# Fitting an antibody to a FeoA protein

The antibody Fv studied here covers a mixed surface on a FeoA family protein from Exiguobacterium. A helix bearing leucines and arginines lies beside strands and loops, forming a hydrophobic patch bordered by positive charges.

Target sequence: MTDLAMIPIGKPVVMTDLNKIEDRLRRRLLALGFYEGCPIVVRRRASFQGPLTIEQRDHHQMIAIRKSDAKNIGVFLP

Starting antibody: VH: EVQLVESGGGLVQPGGSLRLSCAASGFTFSSYEMNWVRQAPGKGLEWVGFILPKSLNYTTEYSTSVKGRFTISRDNSKNTLYLQMNSLRAEDTAVYYCARGQFHQIFGFWGQGTLVTVSS VL: DIQMTQSPSSLSASVGDRVTITCRASSSDFFLHWYQQKPGKAPKLLIYDASNLQSGVPSRFSGSGSGTDYTLTISSLQPEDFATYYCQQVDILLYTFGQGTKLEIK

The two are predicted to dock like this:
Amino acid sequence: MTDLAMIPIGKPVVMTDLNKIEDRLRRRLLALGFYEGCPIVVRRRASFQGPLTIEQRDHHQMIAIRKSDAKNIGVFLP
Amino acid sequence: EVQLVESGGGLVQPGGSLRLSCAASGFTFSSYEMNWVRQAPGKGLEWVGFILPKSLNYTTEYSTSVKGRFTISRDNSKNTLYLQMNSLRAEDTAVYYCARGQFHQIFGFWGQGTLVTVSS
Amino acid sequence: DIQMTQSPSSLSASVGDRVTITCRASSSDFFLHWYQQKPGKAPKLLIYDASNLQSGVPSRFSGSGSGTDYTLTISSLQPEDFATYYCQQVDILLYTFGQGTKLEIK
């Protein structure tokens, strides 16, 4: 199981596991269209220990995600 | 070119209500998160809230200072964003801006604002 | 919750000066953006993600920093740069502006 923090910029993946992040963050991600099974792409990485920007490919929504949280988000490489 | 034009500001008594509009053009309005940001006279910027596209169920979020009193809505057929303000207080006196949210919720495009004055 | 402290709250400078404005955050895991606002006008995005210049912004503006400490630098101040500058943090859980730094002509 690969975590989101390891994914290269531009690599399409599917979110598979949101159970390891805190409940407030999980609820906010779901509200913004980021759910288990959705297709995403990492669009940017901030420098050293900074956040990632991810795009929800079906809705074209982009959000910042903390690197520490991305380490706890499971993804699948199709 | 992207344009956002707010209207509907004015003088209102405490406890009153007012609805602001933001007319959008130059982009596919229905696909964007839209935000309200306000600025009290001589003060800094304060985020008020956002509304997401229909594809995300028009989900809204508000700052704690306005939650329960303000309602954000949109009409995608008219390319218009709305802010319904109820139970207005003196501290709601501000210039209200609409802003297009995108990528990291960066506010890259702003209207020129509309002034709301809450005064007896 | 993330708190932003901008400093200085105001400063005076002359055309041609190098100016540095700072923004300190209570945590290190968010994106930071800078906005310029002139009196009577809407804010304008200058810098996103700490260091990326927005399209159309002059190259004399730059941003740097990481972790909790961020700076906006104007390398050679021009008359049109006298304005108030805001930092903004963006975290999926929290949206916050700094209190602002007013830059005035000496």

All structures and binding effects described here are computed, not measured. Residues are numbered sequentially along each chain, not by an antibody scheme. Each trial mutates the incumbent, the best design so far, and its mutations carry forward only if it becomes the new incumbent.

## The target's strands and their surroundings

What does heavy-chain F103V do, shrinking a CDR-H3 ring that rests against target Arg44 and Met62? Predicted binding is about unchanged, and the incumbent stays. Valine touches target Thr53, Met62 and Ile63, suggesting that the ring is dispensable.

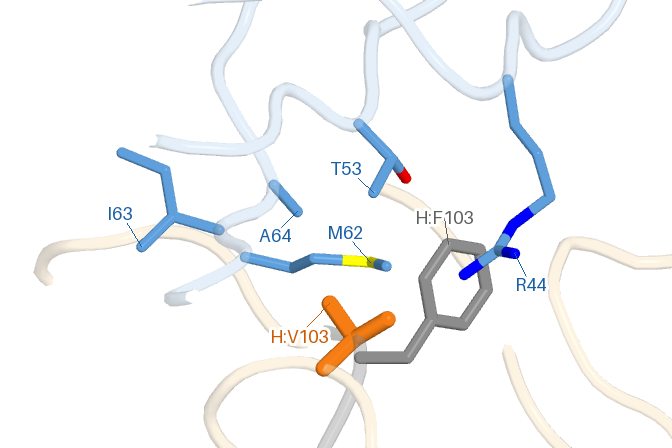
Heavy-chain F103V, with the old side chain in gray, the new one in orange, and target residues including Arg44, Thr53 and Met62 in blue. These views use one predicted model apiece and draw its polar contacts as dashes; a bond that most other predictions lack is treated as absent in the text.

How do heavy-chain L52W and light-chain V90L and D91N fare together? Heavy-chain Leu52 contacts target Leu32, while light-chain Val90 grazes target Ala64 and light-chain Asp91 forms a salt bridge with target Arg66. The combination is predicted to weaken binding greatly, and no reliable complex emerges. Crowding or the lost charge could be responsible.

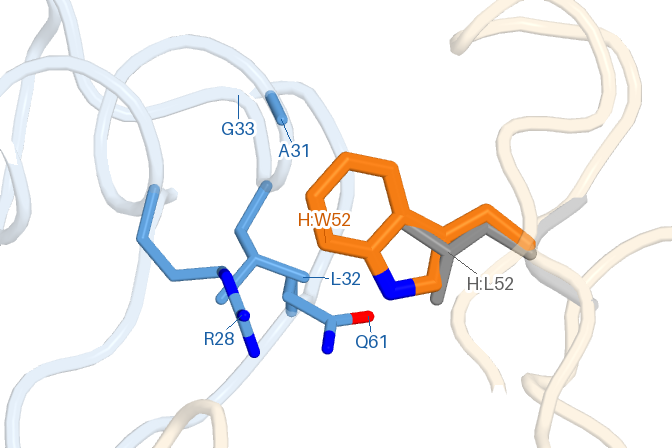
Heavy-chain L52W, laid onto the incumbent's pose near target Ala31, Leu32 and Gln61.

What follows from light-chain F31D, which removes a CDR-L1 ring lying on target Ala46, Pro51, Leu52 and Ala64? Predicted binding holds level, so the incumbent remains. The antibody shifts, leaving aspartate just brushing target Arg28, Ala64 and Arg66. A new salt bridge from light-chain Asp91 to target Arg24 may help offset one lost between heavy-chain Glu61 and target Arg28.

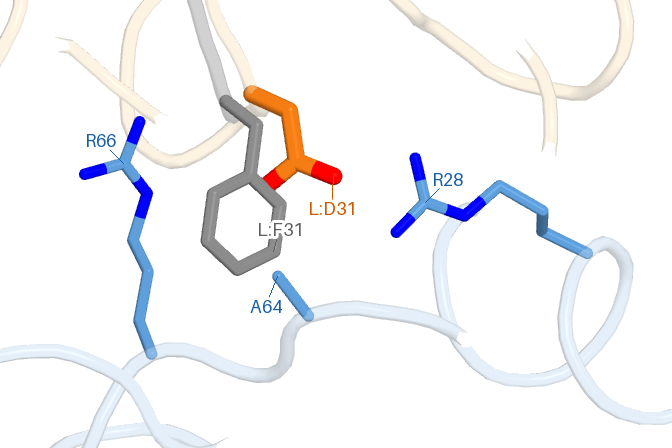
Light-chain F31D near target Arg28, Ala64 and Arg66, with the old binder laid onto the new pose.

What happens with heavy-chain H104L, where the CDR-H3 histidine leans on target Thr53 and hydrogen-bonds to it? The mutation is predicted to weaken binding sharply, leaving the pose uncertain. Branched leucine may be a poor substitute for a flat ring, and its side chain cannot hydrogen-bond.

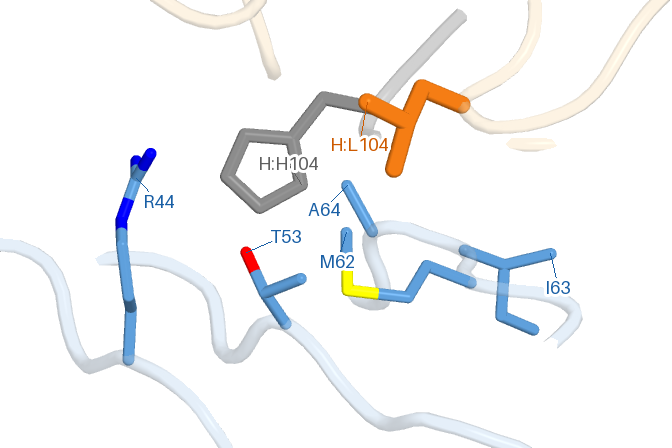
Heavy-chain H104L beside target Thr53, Met62 and Ile63.

What comes of combining heavy-chain E33Y with light-chain D29L and F31W? Heavy-chain Glu33 skims target Gln61, light-chain Asp29 contacts target Arg66 and hydrogen-bonds to target Lys67 and Ser68, and light-chain Phe31 covers the patch around target Pro51. Together they are predicted to weaken binding severely, with no dependable pose. Losing the aspartate's hydrogen bonds is one possible cause, but no mutation is isolated.

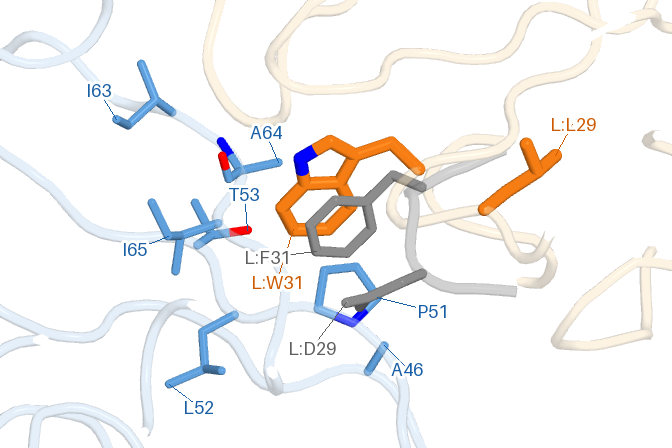
Light-chain F31W and D29L, laid onto the incumbent's pose near target Ala46, Pro51 and Ala64.

## The target's helix and the neighboring strands

What does light-chain I92P do in CDR-L3, where isoleucine nestles among target Leu25, Arg28, Leu29, Leu32 and Ile63? It is predicted to strengthen binding, and this variant becomes the incumbent. Proline retains contact with target Leu25 and a backbone hydrogen bond to target Arg28. Heavy-chain Ser55 and His104 gain hydrogen bonds to target His59 and Met62, respectively, while light-chain Asp29 loses one to target Ser68. Since proline touches less, its benefit may lie in shaping or stiffening the loop.

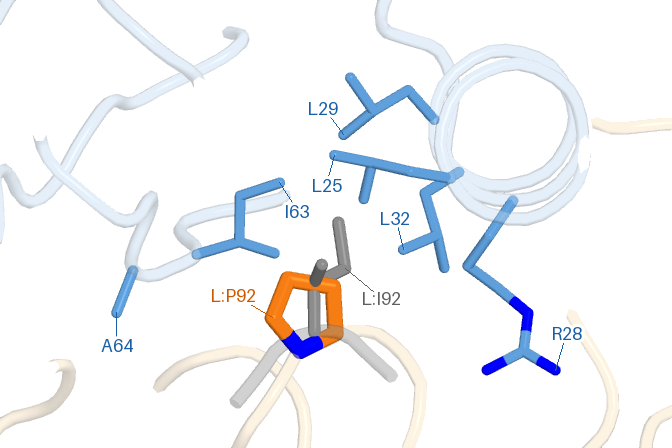
Light-chain I92P among target Leu25, Arg28, Leu32 and Ile63.

How does the interface respond to heavy-chain F50W and H104Y with light-chain Y48D? Heavy-chain Phe50 grazes target Leu32, heavy-chain His104 now meets target Leu32, Met62 and Ile63, and light-chain Tyr48 just reaches target Arg44. The set is predicted to weaken binding. Tryptophan contacts target Arg28, while the new tyrosine hydrogen-bonds to target Arg44 and aspartate pairs with that arginine's charge. Losses elsewhere, including the salt bridge from heavy-chain Glu61 to target Arg28, may outweigh these gains.

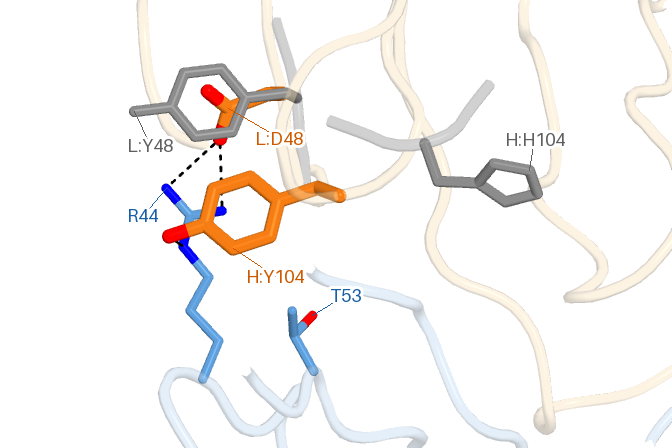
Heavy-chain H104Y and light-chain Y48D near target Arg44 and Thr53, with the old binder laid onto the new pose.

What is the effect of heavy-chain L52S, at the CDR-H2 leucine facing target Leu32? Serine is predicted to weaken binding greatly, and the antibody has no clear placement. A small polar side chain probably cannot replace the hydrophobic contact between the leucines.

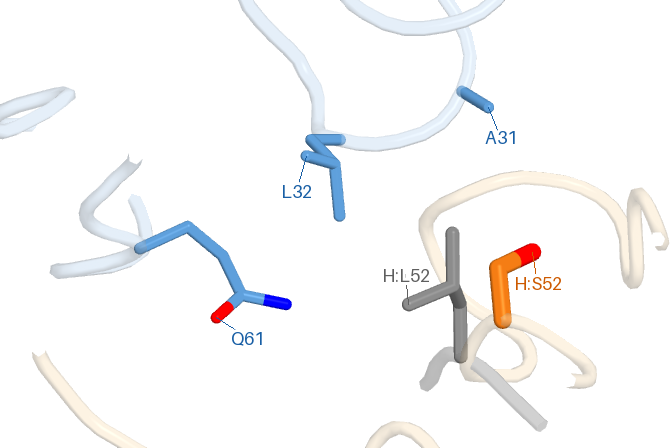
Heavy-chain L52S beside target Ala31, Leu32 and Gln61.

What about light-chain L93T, where leucine lies along target Arg24, Leu25 and Arg28? This is predicted to weaken binding. Threonine keeps the first two contacts but misses target Arg28. Arginine has a hydrocarbon stem, which the longer, nonpolar leucine probably covers better.

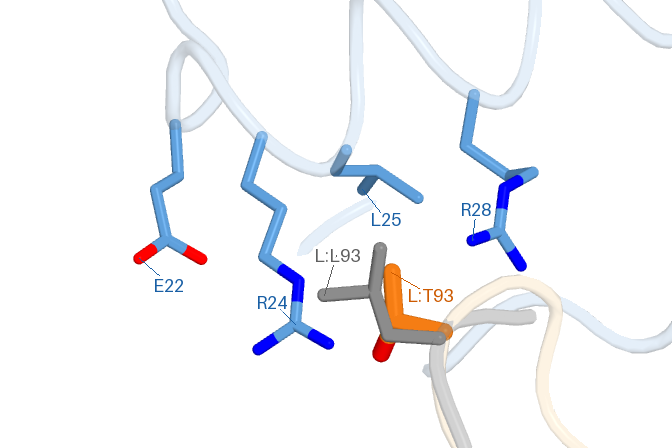
Light-chain L93T against target Arg24, Leu25 and Arg28.

What do light-chain Y48F, D49L and L93F do together? The tyrosine skims target Arg44, the aspartate forms a salt bridge with it, and the leucine rests on the target's helix. They are predicted to weaken binding sharply, without a trustworthy pose. The missing charge or added bulk at the helix might explain this.

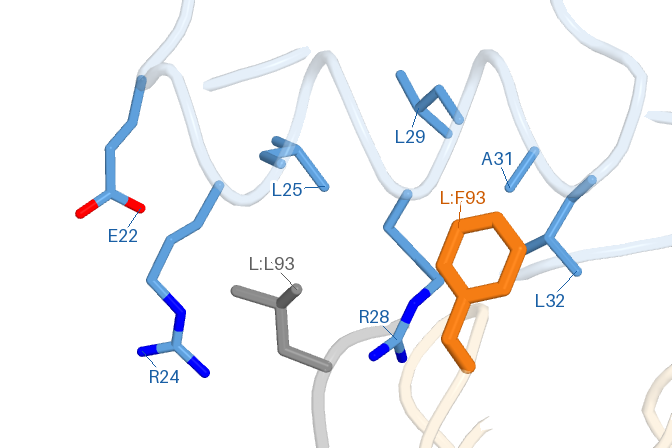
Light-chain L93F, laid onto the incumbent's pose near target Arg24, Leu25 and Arg28.

## Around CDR-H3 and CDR-L1

How does heavy-chain H104F fare, given that histidine touches target Leu32 and Ile63 and bonds backbone to backbone with target Met62? Phenylalanine is predicted to strengthen binding and joins the incumbent. It keeps both packing partners, and its backbone hydrogen-bonds to target Gln61. Light-chain Phe31 and Asp49 also gain contact with target Thr53, although heavy-chain Ser55 loses its bond to target His59. A nonpolar ring seems to suit this site, with the caveat that leucine was tested in an earlier background and tyrosine alongside other mutations.

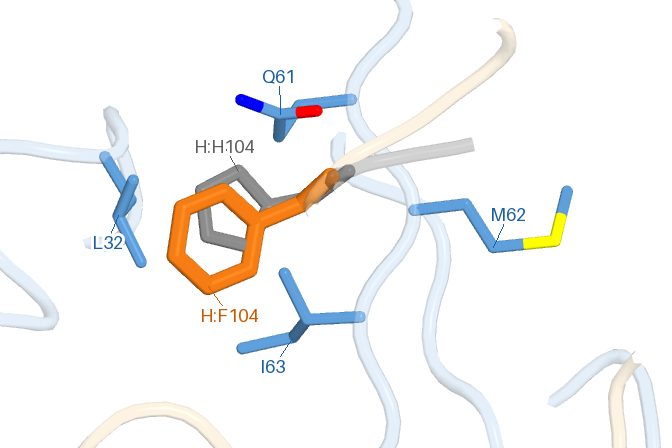
Heavy-chain H104F among target Leu32, Gln61, Met62 and Ile63.

What results from heavy-chain F103D with light-chain F31W and L94S? Heavy-chain Phe103 contacts target Met62, light-chain Phe31 spans the patch around target Pro51, and light-chain Leu94 brushes target Arg66. The trio is predicted to strengthen binding, and all three enter the incumbent. Aspartate forms a salt bridge with target Arg44. Tryptophan covers target Arg44, Arg45, Ala46, Pro51 and Leu52 and hydrogen-bonds to target Thr53, while serine makes no lasting contact. Charge pairing and the broader ring are plausible contributors, but their shares cannot be separated.

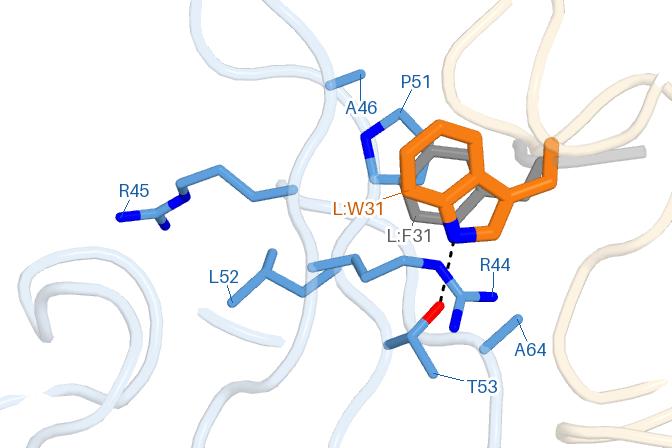
Light-chain F31W against target Arg44, Ala46, Pro51 and Thr53.

What does light-chain D29W do, where aspartate lies against target Arg66 and Lys67 and hydrogen-bonds to target Ser68 and the adjoining backbone? It is predicted to weaken binding severely, and no convincing pose remains. Bulky tryptophan probably cannot replace a compact hydrogen-bond acceptor here.

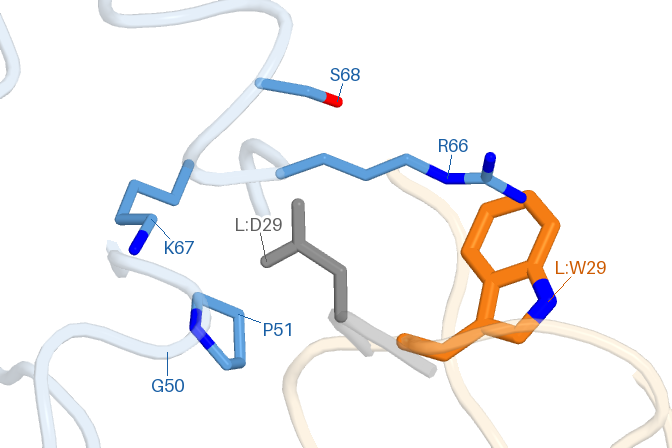
Light-chain D29W, laid onto the incumbent's pose near target Arg66, Lys67 and Ser68.

What happens with heavy-chain G101N, at a CDR-H3 glycine with no persistent target contact? The mutation is predicted to strengthen binding, giving a new incumbent. Asparagine also makes no lasting contact, but heavy-chain Glu33 gains a hydrogen bond to target Gln61 and light-chain Pro92 reaches target Ile63. The effect may be indirect, through loop shape.

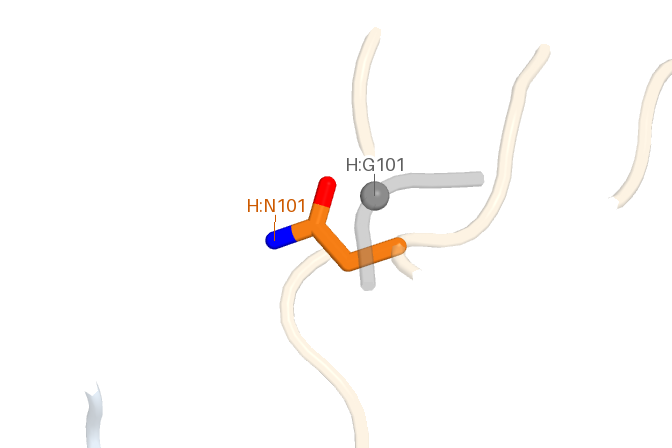
Heavy-chain G101N, with no target residue close enough to be drawn.

## The edges of the interface

How do heavy-chain L56H and light-chain L93D and Y95W perform? Heavy-chain Leu56 contacts target Leu32, His59 and Gln61, light-chain Leu93 lies on target Arg24 and Arg28, and light-chain Tyr95 hydrogen-bonds to the latter. The combination is predicted to weaken binding greatly. Histidine keeps its neighbors and bonds to the backbone of target Leu32, and aspartate forms salt bridges with target Arg24 and Arg66. However, tryptophan only grazes target Arg28, which also loses packing from light-chain position 93 and heavy-chain Glu61. Uncovering that arginine may cost more than the new bonds return.

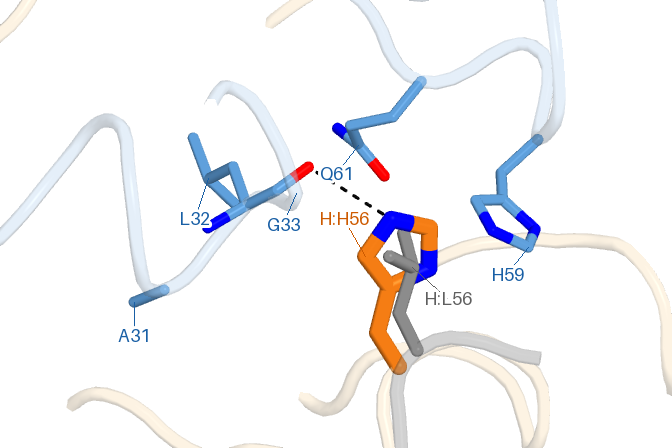
Heavy-chain L56H beside target Leu32, His59 and Gln61.

What follows from light-chain D29S, at the aspartate that engages target Arg66, Lys67 and Ser68? Serine is predicted to weaken binding sharply. It still touches target Arg66, but hydrogen-bonds to the backbone of target Gln49 instead of the aspartate's partners. Since small and large replacements both fare poorly, the carboxylate itself probably matters.

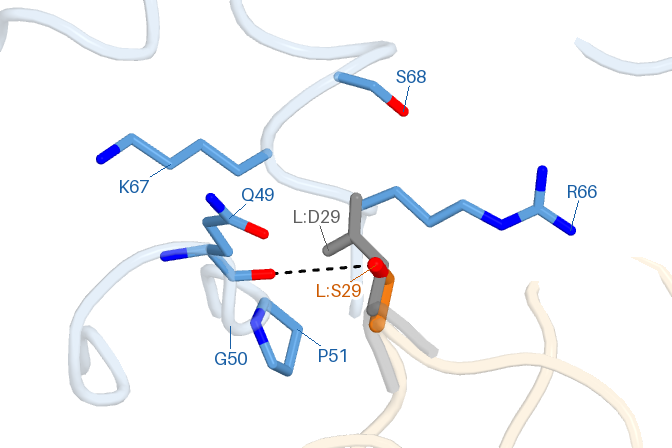
Light-chain D29S near target Gln49, Arg66, Lys67 and Ser68.

## The whole interface

The best design carries heavy-chain G101N, F103D and H104F with light-chain F31W, I92P and L94S. Together these are predicted to strengthen binding greatly over the start.

Final antibody: VH: EVQLVESGGGLVQPGGSLRLSCAASGFTFSSYEMNWVRQAPGKGLEWVGFILPKSLNYTTEYSTSVKGRFTISRDNSKNTLYLQMNSLRAEDTAVYYCARNQDFQIFGFWGQGTLVTVSS VL: DIQMTQSPSSLSASVGDRVTITCRASSSDFWLHWYQQKPGKAPKLLIYDASNLQSGVPSRFSGSGSGTDYTLTISSLQPEDFATYYCQQVDPLSYTFGQGTKLEIK

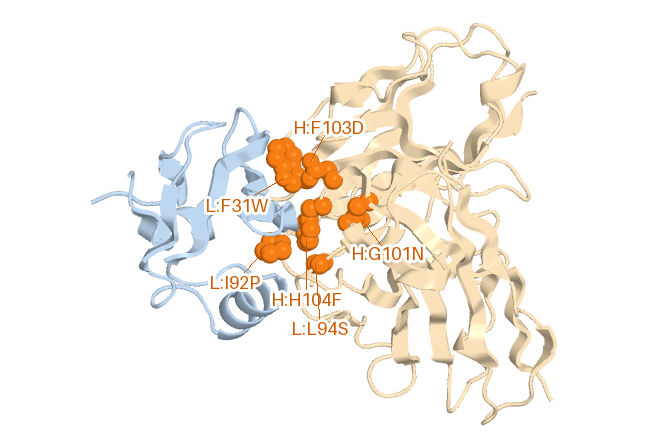
The final complex, with the target pale blue, the binder pale orange, and side chains that differ from the start as orange spheres.

The predictions favor nonpolar side chains over the target's helix and adjoining strand: leucine at heavy-chain 52 and light-chain 93, phenylalanine at heavy-chain 104, and proline at light-chain 92. Around these, they favor aspartate at light-chain 29 for target Lys67 and Ser68, and apparently keeping heavy-chain Glu61 and light-chain Tyr95 on target Arg28. Heavy-chain Asp103 and light-chain Trp31 suit the region around target Arg44, though their support comes only from a combined trial. Heavy-chain Asn101 seems to help indirectly.

The predictions argue against replacing light-chain Asp29, putting small polar residues in place of those two leucines, or using leucine at heavy-chain 104. Even on this arginine-rich surface, an added salt bridge can accompany weaker predicted binding when established contacts are lost.